User: The target is a Fido domain-containing protein from Kytococcus.

Target sequence: MAEQEGIGPVRDAGLLASAAERPWTTVMGAQAYPSAEEKASALLHSVVTHHPLVDGNKRLGFLGALVLLDLQGLRLDLAPAEAFTLVMDVASGELRDVGDIARRVRTAQRA

Starting binder: SDDDFFEEIEEMVEGGDSKQDVIREAVEELRKEVEGDEELDEEDKRKVVIFRFLASAVFDPERARELVRELIRRYKERRRR

Predicted starting complex, target first:
């Protein structure tokens, strides 16, 4: 079994639902996160910063971002070190703006 | 722990038999489960697939299914209003 050290328990299941919804937030009738990269970044940011789990939020947020990109026909095209640093910068609070996160999310068409 | 997380990311983002291919298969299965539901628009279907994937990672299967059904019910009620 691929046990994720530090995944769970769930602290707030409502925050999981909110994280899944945030990418499609609208403001004044327009999408707040129009691109797939911005949507994935919003999801990652939500999970990592709102802490729906006691532990494992970074892992869950990153996994959720990959799922969202897949639904949009894309895959993440970052080297492992780039992806790791991105998640750690979000978790530390060095990256707070979803737009800034999204500029570091490189993608390619899903095969 | 950070070393474990890096290793996990490495598995997810490298090509070949990466976890992204496994995720793709799982997502296709979940999408098919809601594909025919005419009371959900495409945006809500995406939210349900994402939520189901996240819930399945952290809850047992029965609890995840209960939460997904509840979310779908709320989306359908919201649209009718």
């Amino acid at each position: 079994m691929a046990e994720q050290e530090g995944i769970g328990p769930v602290r707030d299941a409502g925050l999981l639902a909110s994280a899944a919804e945030r990418p499609w937030t609208t403001v004044m009738g327009a999408q707040a996160y129009p691109s797939a990269e911005e949507k994935a970044s919003a999801l990652l940011h939500s999970v990592v910063t709102h802490h729906p789990l006691v532990d494992g939020n970074k892992r869950l947020g990153f996994l959720g971002a990959l799922v969202l990109l897949d639904l949009q026909g894309l895959r993440l095209d970052l080297a492992p070190a780039e992806a790791f640093t991105l998640v750690m910068d979000v978790a530390s609070g060095e990256l707070r703006d979803v737009g800034d996160i999204a500029r570091r999310v490189r993608t390619a068409q899903r095969a | 722990s950070d070393d474990d997380f890096f290793e996990e990311i490495e598995e997810m983002v490298e090509g070949g038999d990466s976890k992204q291919d496994v995720i793709r298969e799982a997502v296709e299965e979940l999408r098919k489960e809601v594909e025919g539901d005419e009371e959900l628009d495409e945006e809500d279907k995406r939210k349900v697939v994402i939520f189901r994937f996240l819930a399945s990672a952290v809850f047992d299967p029965e609890r995840a299914r209960e939460l997904v059904r509840e979310l779908i019910r709320r989306y359908k009620e919201r649209r009718r209003r």

All structures and binding effects here are computed by a model, not measured. In the first round, what does E8Q+K47Y do to the binder?

Advisor: It is predicted to impair binding severely. In the starting design, our baseline, Glu8 forms a salt bridge with target Arg59, and Lys47 lies against target Glu21 and Trp24. Removing both charges may cost electrostatic attraction, but the model cannot place this variant reliably, so its new contacts are unknown.

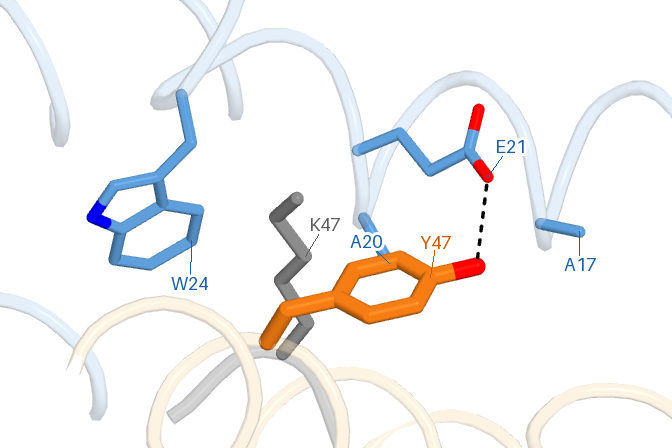
K47Y, with the old side chain gray, the new one orange, and target Ala17, Ala20, Glu21 and Trp24 blue. Each close-up shows one of several predicted models, with close polar atoms joined by dashes; the text goes by what most predictions agree on, which may be fewer bonds.

User: What about R24K+F53Y+L54I?

Advisor: This variant is predicted to bind far worse. Binder Lys24 keeps the arginine's partners, and Ile54 adds target Leu16 to Leu60. Binder Tyr53 retains target Val67 but loses Leu63, perhaps because a hydroxyl suits that nonpolar patch poorly.

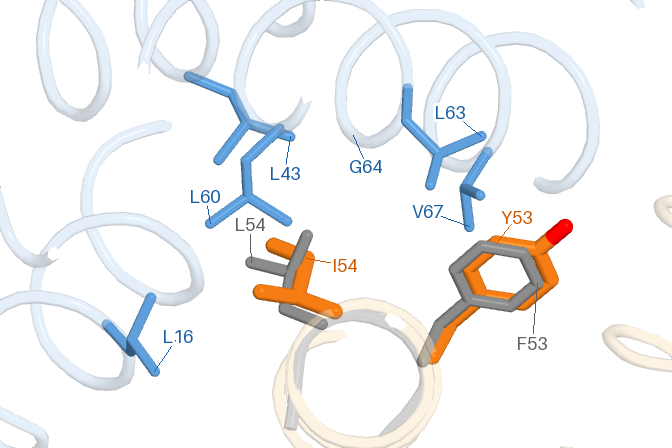
L54I and F53Y beside target Leu16, Leu60, Leu63 and Val67.

User: And E43D+R46E+V58P?

Advisor: It is inferior by the score. Binder Asp43 and Glu46 gain hydrogen bonds to target Trp24 and Gln72, respectively, but Pro58 loses the valine's contact with target Leu60. Proline lacks a backbone NH and may also disturb the binder's third helix.

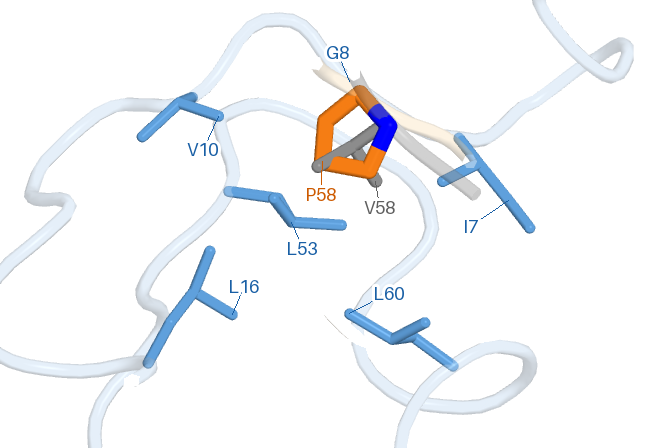
V58P near target Val10, Leu53 and Leu60.

User: How does Q20D+I23V+F59L fare?

Advisor: By the model, it is far less likely to bind. All three side chains shrink. Binder Asp20 loses the glutamine's hydrogen bond to the target Leu76 backbone. Val23 only grazes target Val67, where isoleucine also met Leu63 and Leu66, and Leu59 keeps target Val10 but gives up Ala13.

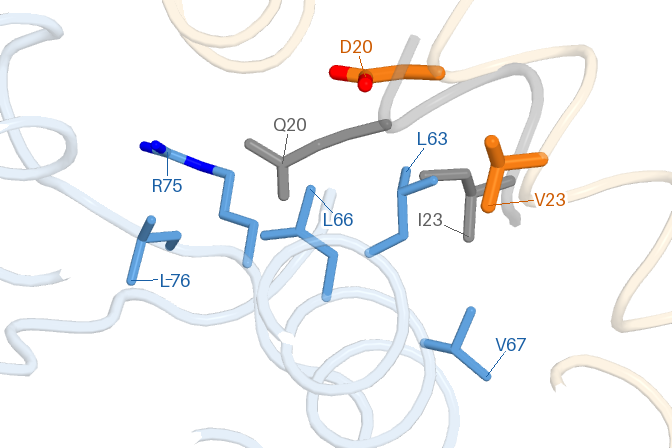
I23V and Q20D with target Leu63, Leu66, Val67 and Leu76.

User: What happens with Q20E+Y75F?

Advisor: Predicted binding is much worse. Binder Glu20 trades the backbone hydrogen bond for a salt bridge with target Arg75, while binder Phe75 lacks the hydroxyl that bonded to target Glu21. The new charge pair apparently cannot make up for the losses.

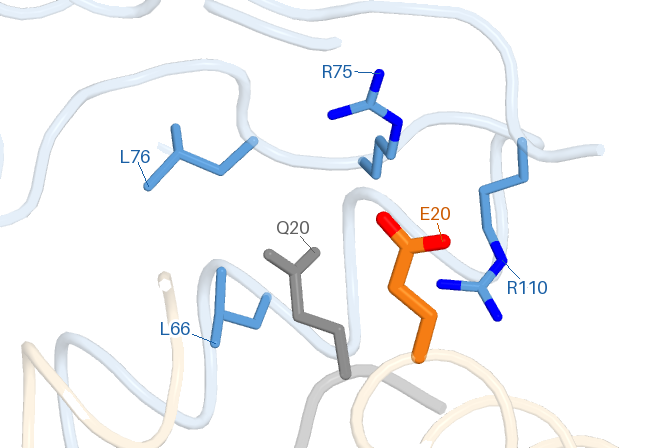
Q20E near target Leu66, Arg75 and Leu76.

User: What does F5L+F51V do?

Advisor: It is predicted to impair binding. Binder Leu5 keeps target Lys58, Arg59 and Phe84 but no longer reaches Val87 or Met88. Binder Phe51 rested on target Leu16 and Ala17, whereas the smaller valine only skims Ala17 and Ala20, probably burying less nonpolar surface.

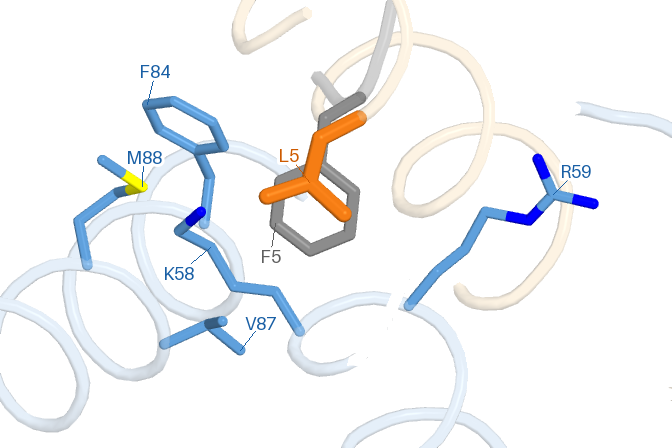
F5L among target Lys58, Arg59, Phe84, Val87 and Met88.

User: How about V27L+F59V?

Advisor: That pair is far inferior by the score, so the starting design remains the baseline. Binder Leu27 adds target Asp70, a charged neighbor for a greasy side chain. Val59 loses target Ala13 and hardly reaches Val10, and binder Gln20 loses its hydrogen bond.

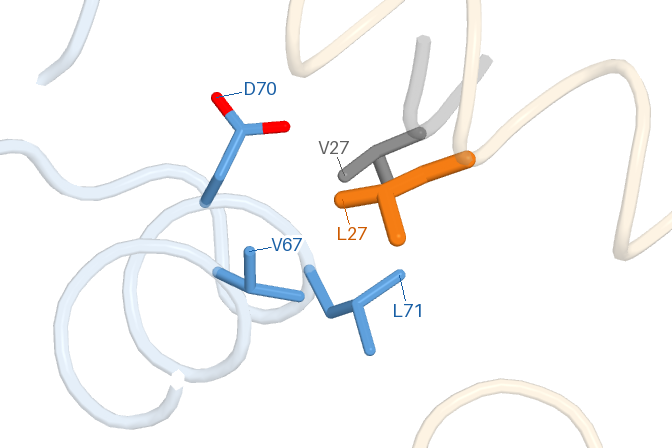
V27L beside target Val67, Asp70 and Leu71.

User: And F5L+F59L+Y75L?

Advisor: This combination is predicted to improve binding and becomes the baseline. Each leucine touches less than the aromatic it replaces: Leu5 loses target Val87 and Met88, Leu59 loses target Ala13, and Leu75 cannot hydrogen-bond to target Glu21. Elsewhere, binder Glu43 gains a hydrogen bond to target Gln31, while binder Phe51 and Leu54 pick up target Ala20 and Leu16, respectively.

The binder may settle differently, but the contacts do not clearly explain the gain. F5L and F59L both appeared in inferior combinations, and no round isolates any of the three mutations.

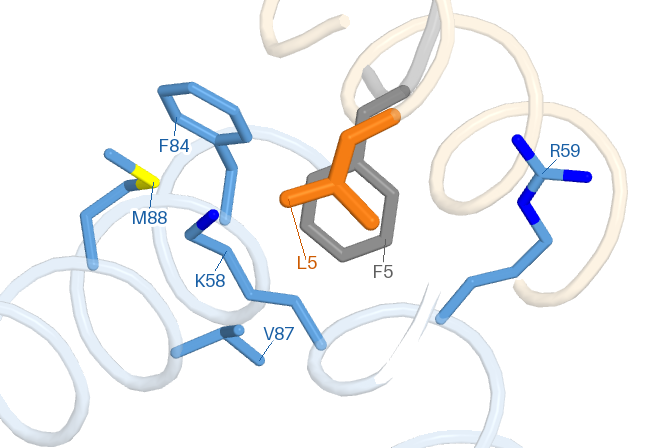
F5L with target Lys58, Arg59, Phe84, Val87 and Met88.

User: On that baseline, what does Q20D+I50V do?

Advisor: It makes binding much less likely, by the model. Binder position 20 has only glancing contacts before and after. Val50 keeps target Ala20 and Trp24 and gains Leu43, but loses Leu68 and Leu71, suggesting that isoleucine's extra carbon helps span this hydrophobic site.

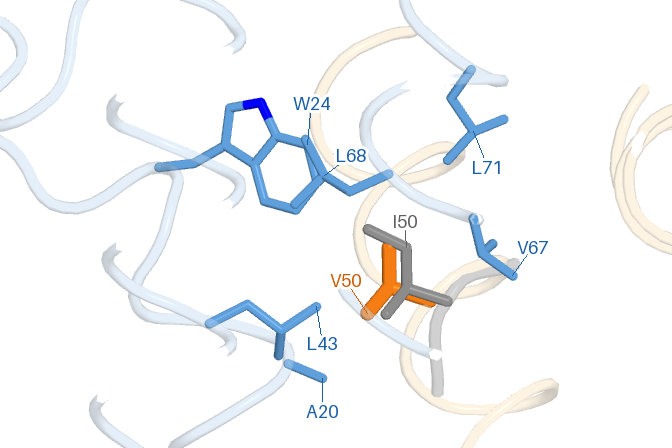
I50V amid target Ala20, Trp24, Leu43, Leu68 and Leu71.

User: What about L54M+D60S?

Advisor: Predicted binding is essentially unchanged, and the baseline stays. Flexible binder Met54 keeps target Leu16 and Leu60 and adds Ala20, Leu43 and Gly64, while binder Val58 loses target Leu60. Binder position 60 has no lasting contact either way. Touching more residues need not raise the score.

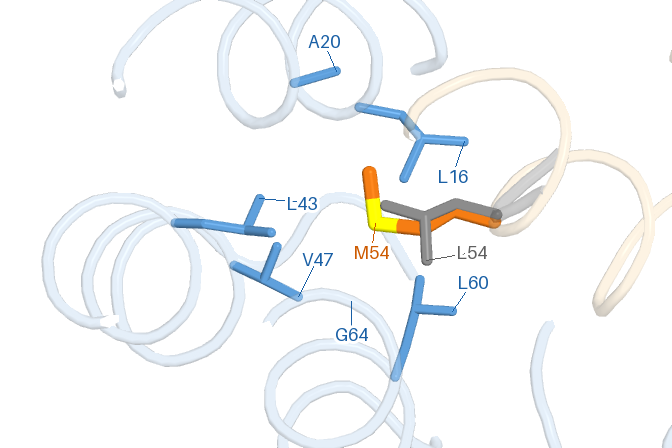
L54M among target Leu16, Ala20, Leu43, Leu60 and Gly64.

User: How does F53M+L71E+L75V compare?

Advisor: It is predicted to bind far worse. Binder Met53 loses target Leu63, as tyrosine did. Binder Leu71 lay against target Glu21, so glutamate there brings two negative charges together, which probably repel. Binder Val75 has no consistent contact, where leucine brushed that same Glu21.

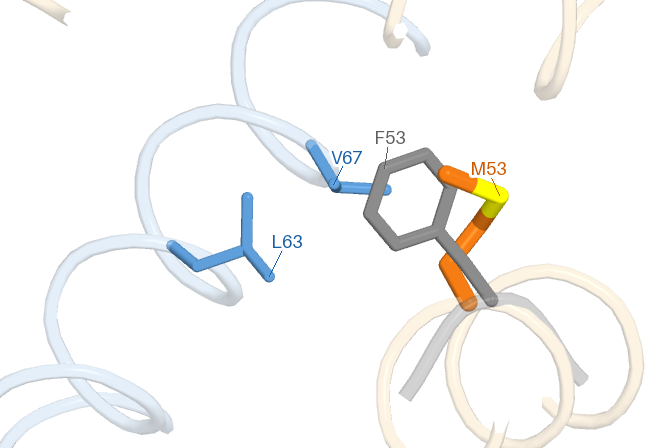
F53M next to target Leu63 and Val67.

User: And F6L+E8D+V58W?

Advisor: By the score, it is markedly inferior. Binder Leu6 keeps target Phe84 but loses Pro80, while Asp8 preserves the salt bridge to target Arg59. Binder Trp58 loses target Val10 despite its size, so its ring may fit poorly where valine sat.

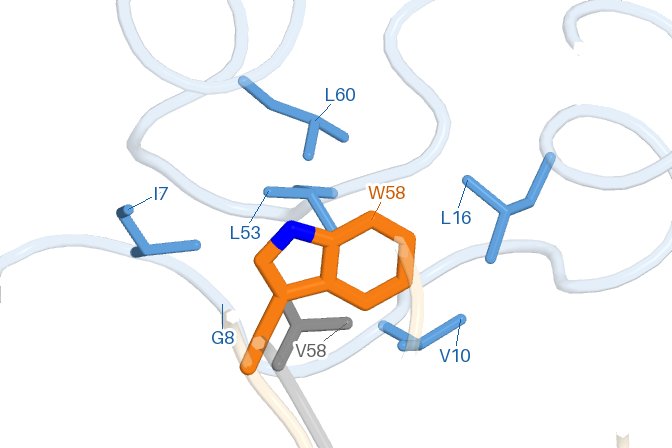
V58W near target Ile7, Val10, Leu53 and Leu60.

User: What comes of F6R+E8D+F51Q?

Advisor: These mutations are predicted to impair binding greatly. Binder Asp8 again holds the salt bridge, but Arg6 loses target Pro80, and Gln51 loses target Leu16 and Ala17, keeping Ala20. Polar side chains seem poor substitutes for phenylalanine on these nonpolar surfaces, though E8D could also contribute.

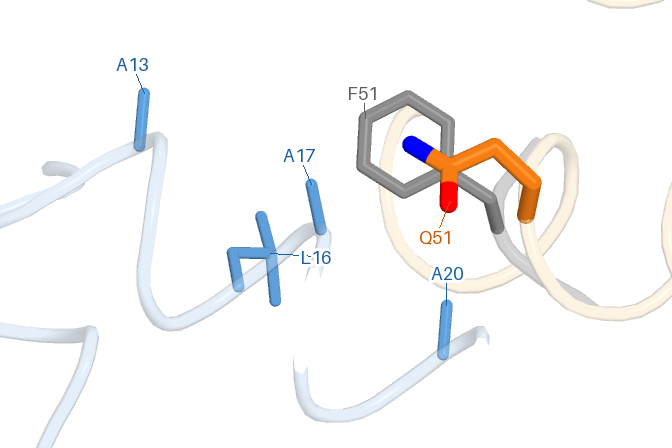
F51Q beside target Leu16, Ala17 and Ala20.

User: How about I23F+R46K?

Advisor: This variant is predicted to bind better, and both mutations join the baseline. Binder Ile23 touched target Leu63, whereas the larger Phe23 lies against target Leu66 and Val67. Binder Lys46 keeps the arginine's contact with target Trp24, adds target Leu71 and hydrogen-bonds to target Gln72. Lysine's carbon chain and charged tip plausibly suit this mixed surface. Binder Leu5 also reaches target Val87, but neither mutation can be credited alone.

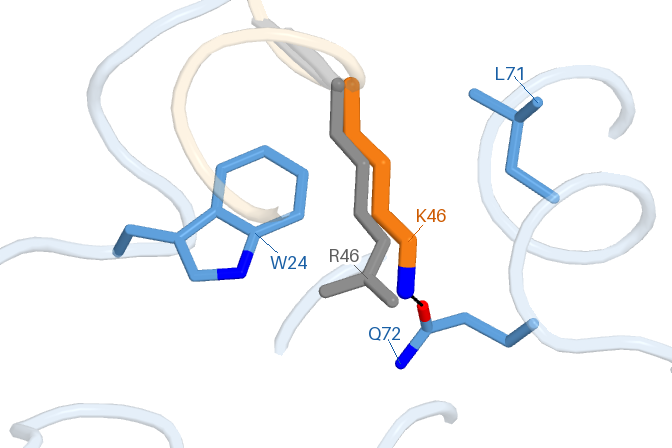
R46K with target Trp24, Leu71 and Gln72.

User: From there, what does L5E+I9R+V49P do?

Advisor: Binding becomes far less likely, by the model, which finds no dependable placement for the variant. In the baseline, binder Leu5 and Ile9 cover nonpolar surface around target Phe84, and Val49 meets target Leu71. Burying charges and putting proline inside a helix could each be costly.

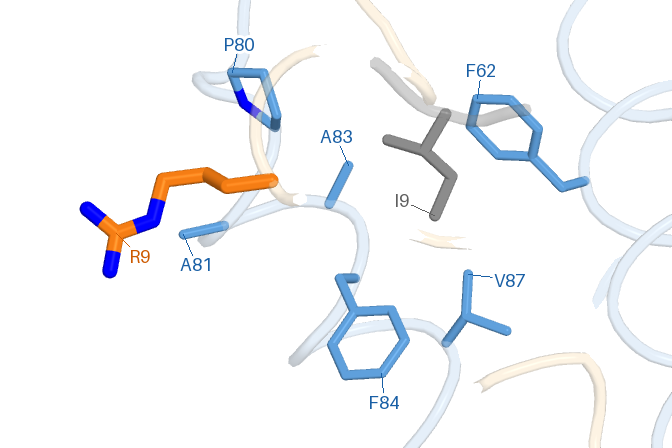
I9R, laid onto the baseline's pose, near target Phe62, Pro80, Ala83 and Phe84.

User: And M12L+K19L?

Advisor: It is predicted to bind worse. Binder Leu12 adds target Leu63 to Phe62 and Leu66, but binder Glu8 and Phe53 lose that same Leu63, so the branched side chain may displace its neighbors. Binder position 19 makes no persistent contact in either form.

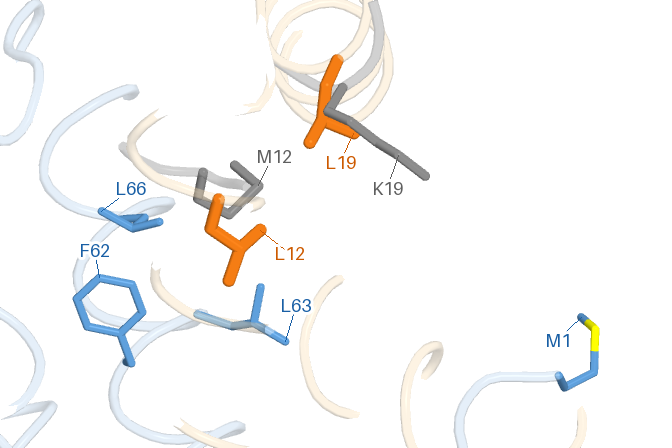
M12L and K19L with target Met1, Phe62, Leu63 and Leu66.

User: What about V13L+L71F?

Advisor: It is about level by the score and is not kept. Binder Leu13 retains target Pro80 and exchanges Ala79 for Phe62 and Leu76. Binder Phe71 rests on target Ala17 and Glu21, where leucine only brushed Glu21. Binder Arg74 loses its salt bridge to that glutamate, possibly offsetting the added packing.

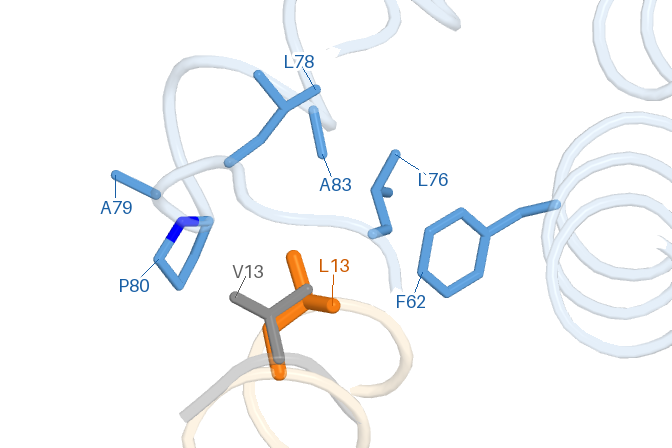
V13L among target Phe62, Leu76, Ala79 and Pro80.

User: How does E10D+K46I+K47Q fare?

Advisor: It is predicted to impair binding. Binder Asp10 still touches target Pro80. Ile46 keeps the lysine's nonpolar contacts but cannot hydrogen-bond to target Gln72, while Gln47 loses target Trp24 and offers no positive charge to target Glu21.

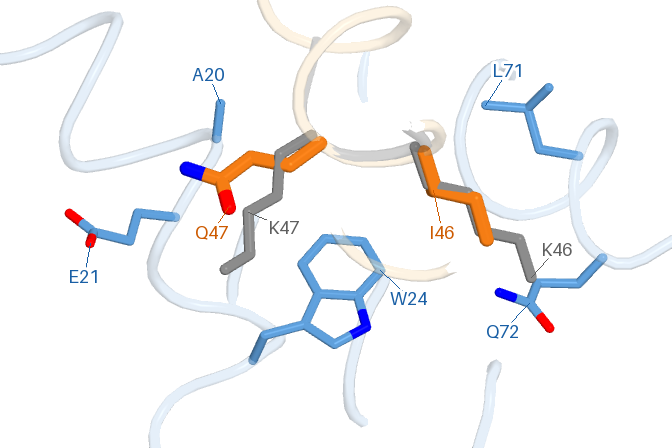
K46I and K47Q beside target Glu21, Trp24, Leu71 and Gln72.

User: Which design is best overall?

Advisor: The one carrying F5L+I23F+R46K+F59L+Y75L. It is predicted to bind better than the start, with a confidently modelled interface.

Final binder: SDDDLFEEIEEMVEGGDSKQDVFREAVEELRKEVEGDEELDEEDKKKVVIFRFLASAVLDPERARELVRELIRRLKERRRR

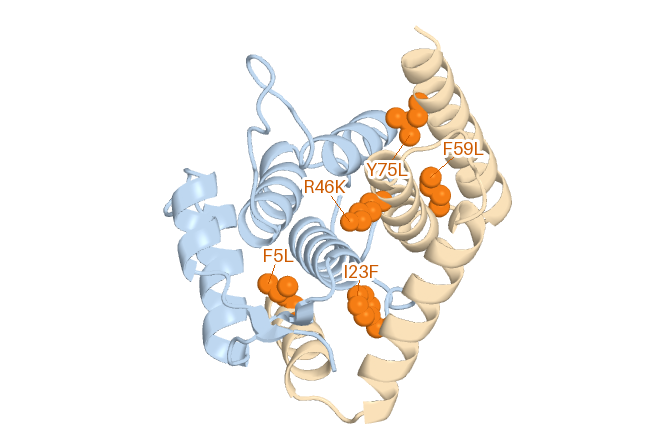
The final complex, with the target pale blue, the binder pale orange and the mutated side chains as orange spheres.

User: What does this target want from a binder?

Advisor: The predictions favor a broad hydrophobic face edged with polar partners, though mutations came in groups, so single-position preferences are inferences.

On the binder's first helix, they favor nonpolar Leu5, Phe6, Ile9 and Met12 over target Phe62, Pro80 and Phe84. Binder Phe23, Val27 and Phe53 cover target Leu63, Leu66 and Val67. Binder Ile50 spans target Trp24, Leu68 and Leu71, Phe51 covers target Leu16 and Ala17, and compact Val58 fits by target Val10 and Leu60. At the edges, they favor binder Glu8 opposite target Arg59, Lys46 by target Gln72, and positive Lys47, Arg74 and Arg78 around target Glu21.

Bigger is not always better: leucines at binder positions 5, 59 and 75 together outscore the aromatics, and variants with extra contacts at 13 or 54 only tie. The predictions disfavor combinations that put polar groups on the binder's hydrophobic face, proline in its third helix, or acids at its positions 20 or 71, as well as those that shrink its positions 23, 50, 51 or 59 to valine.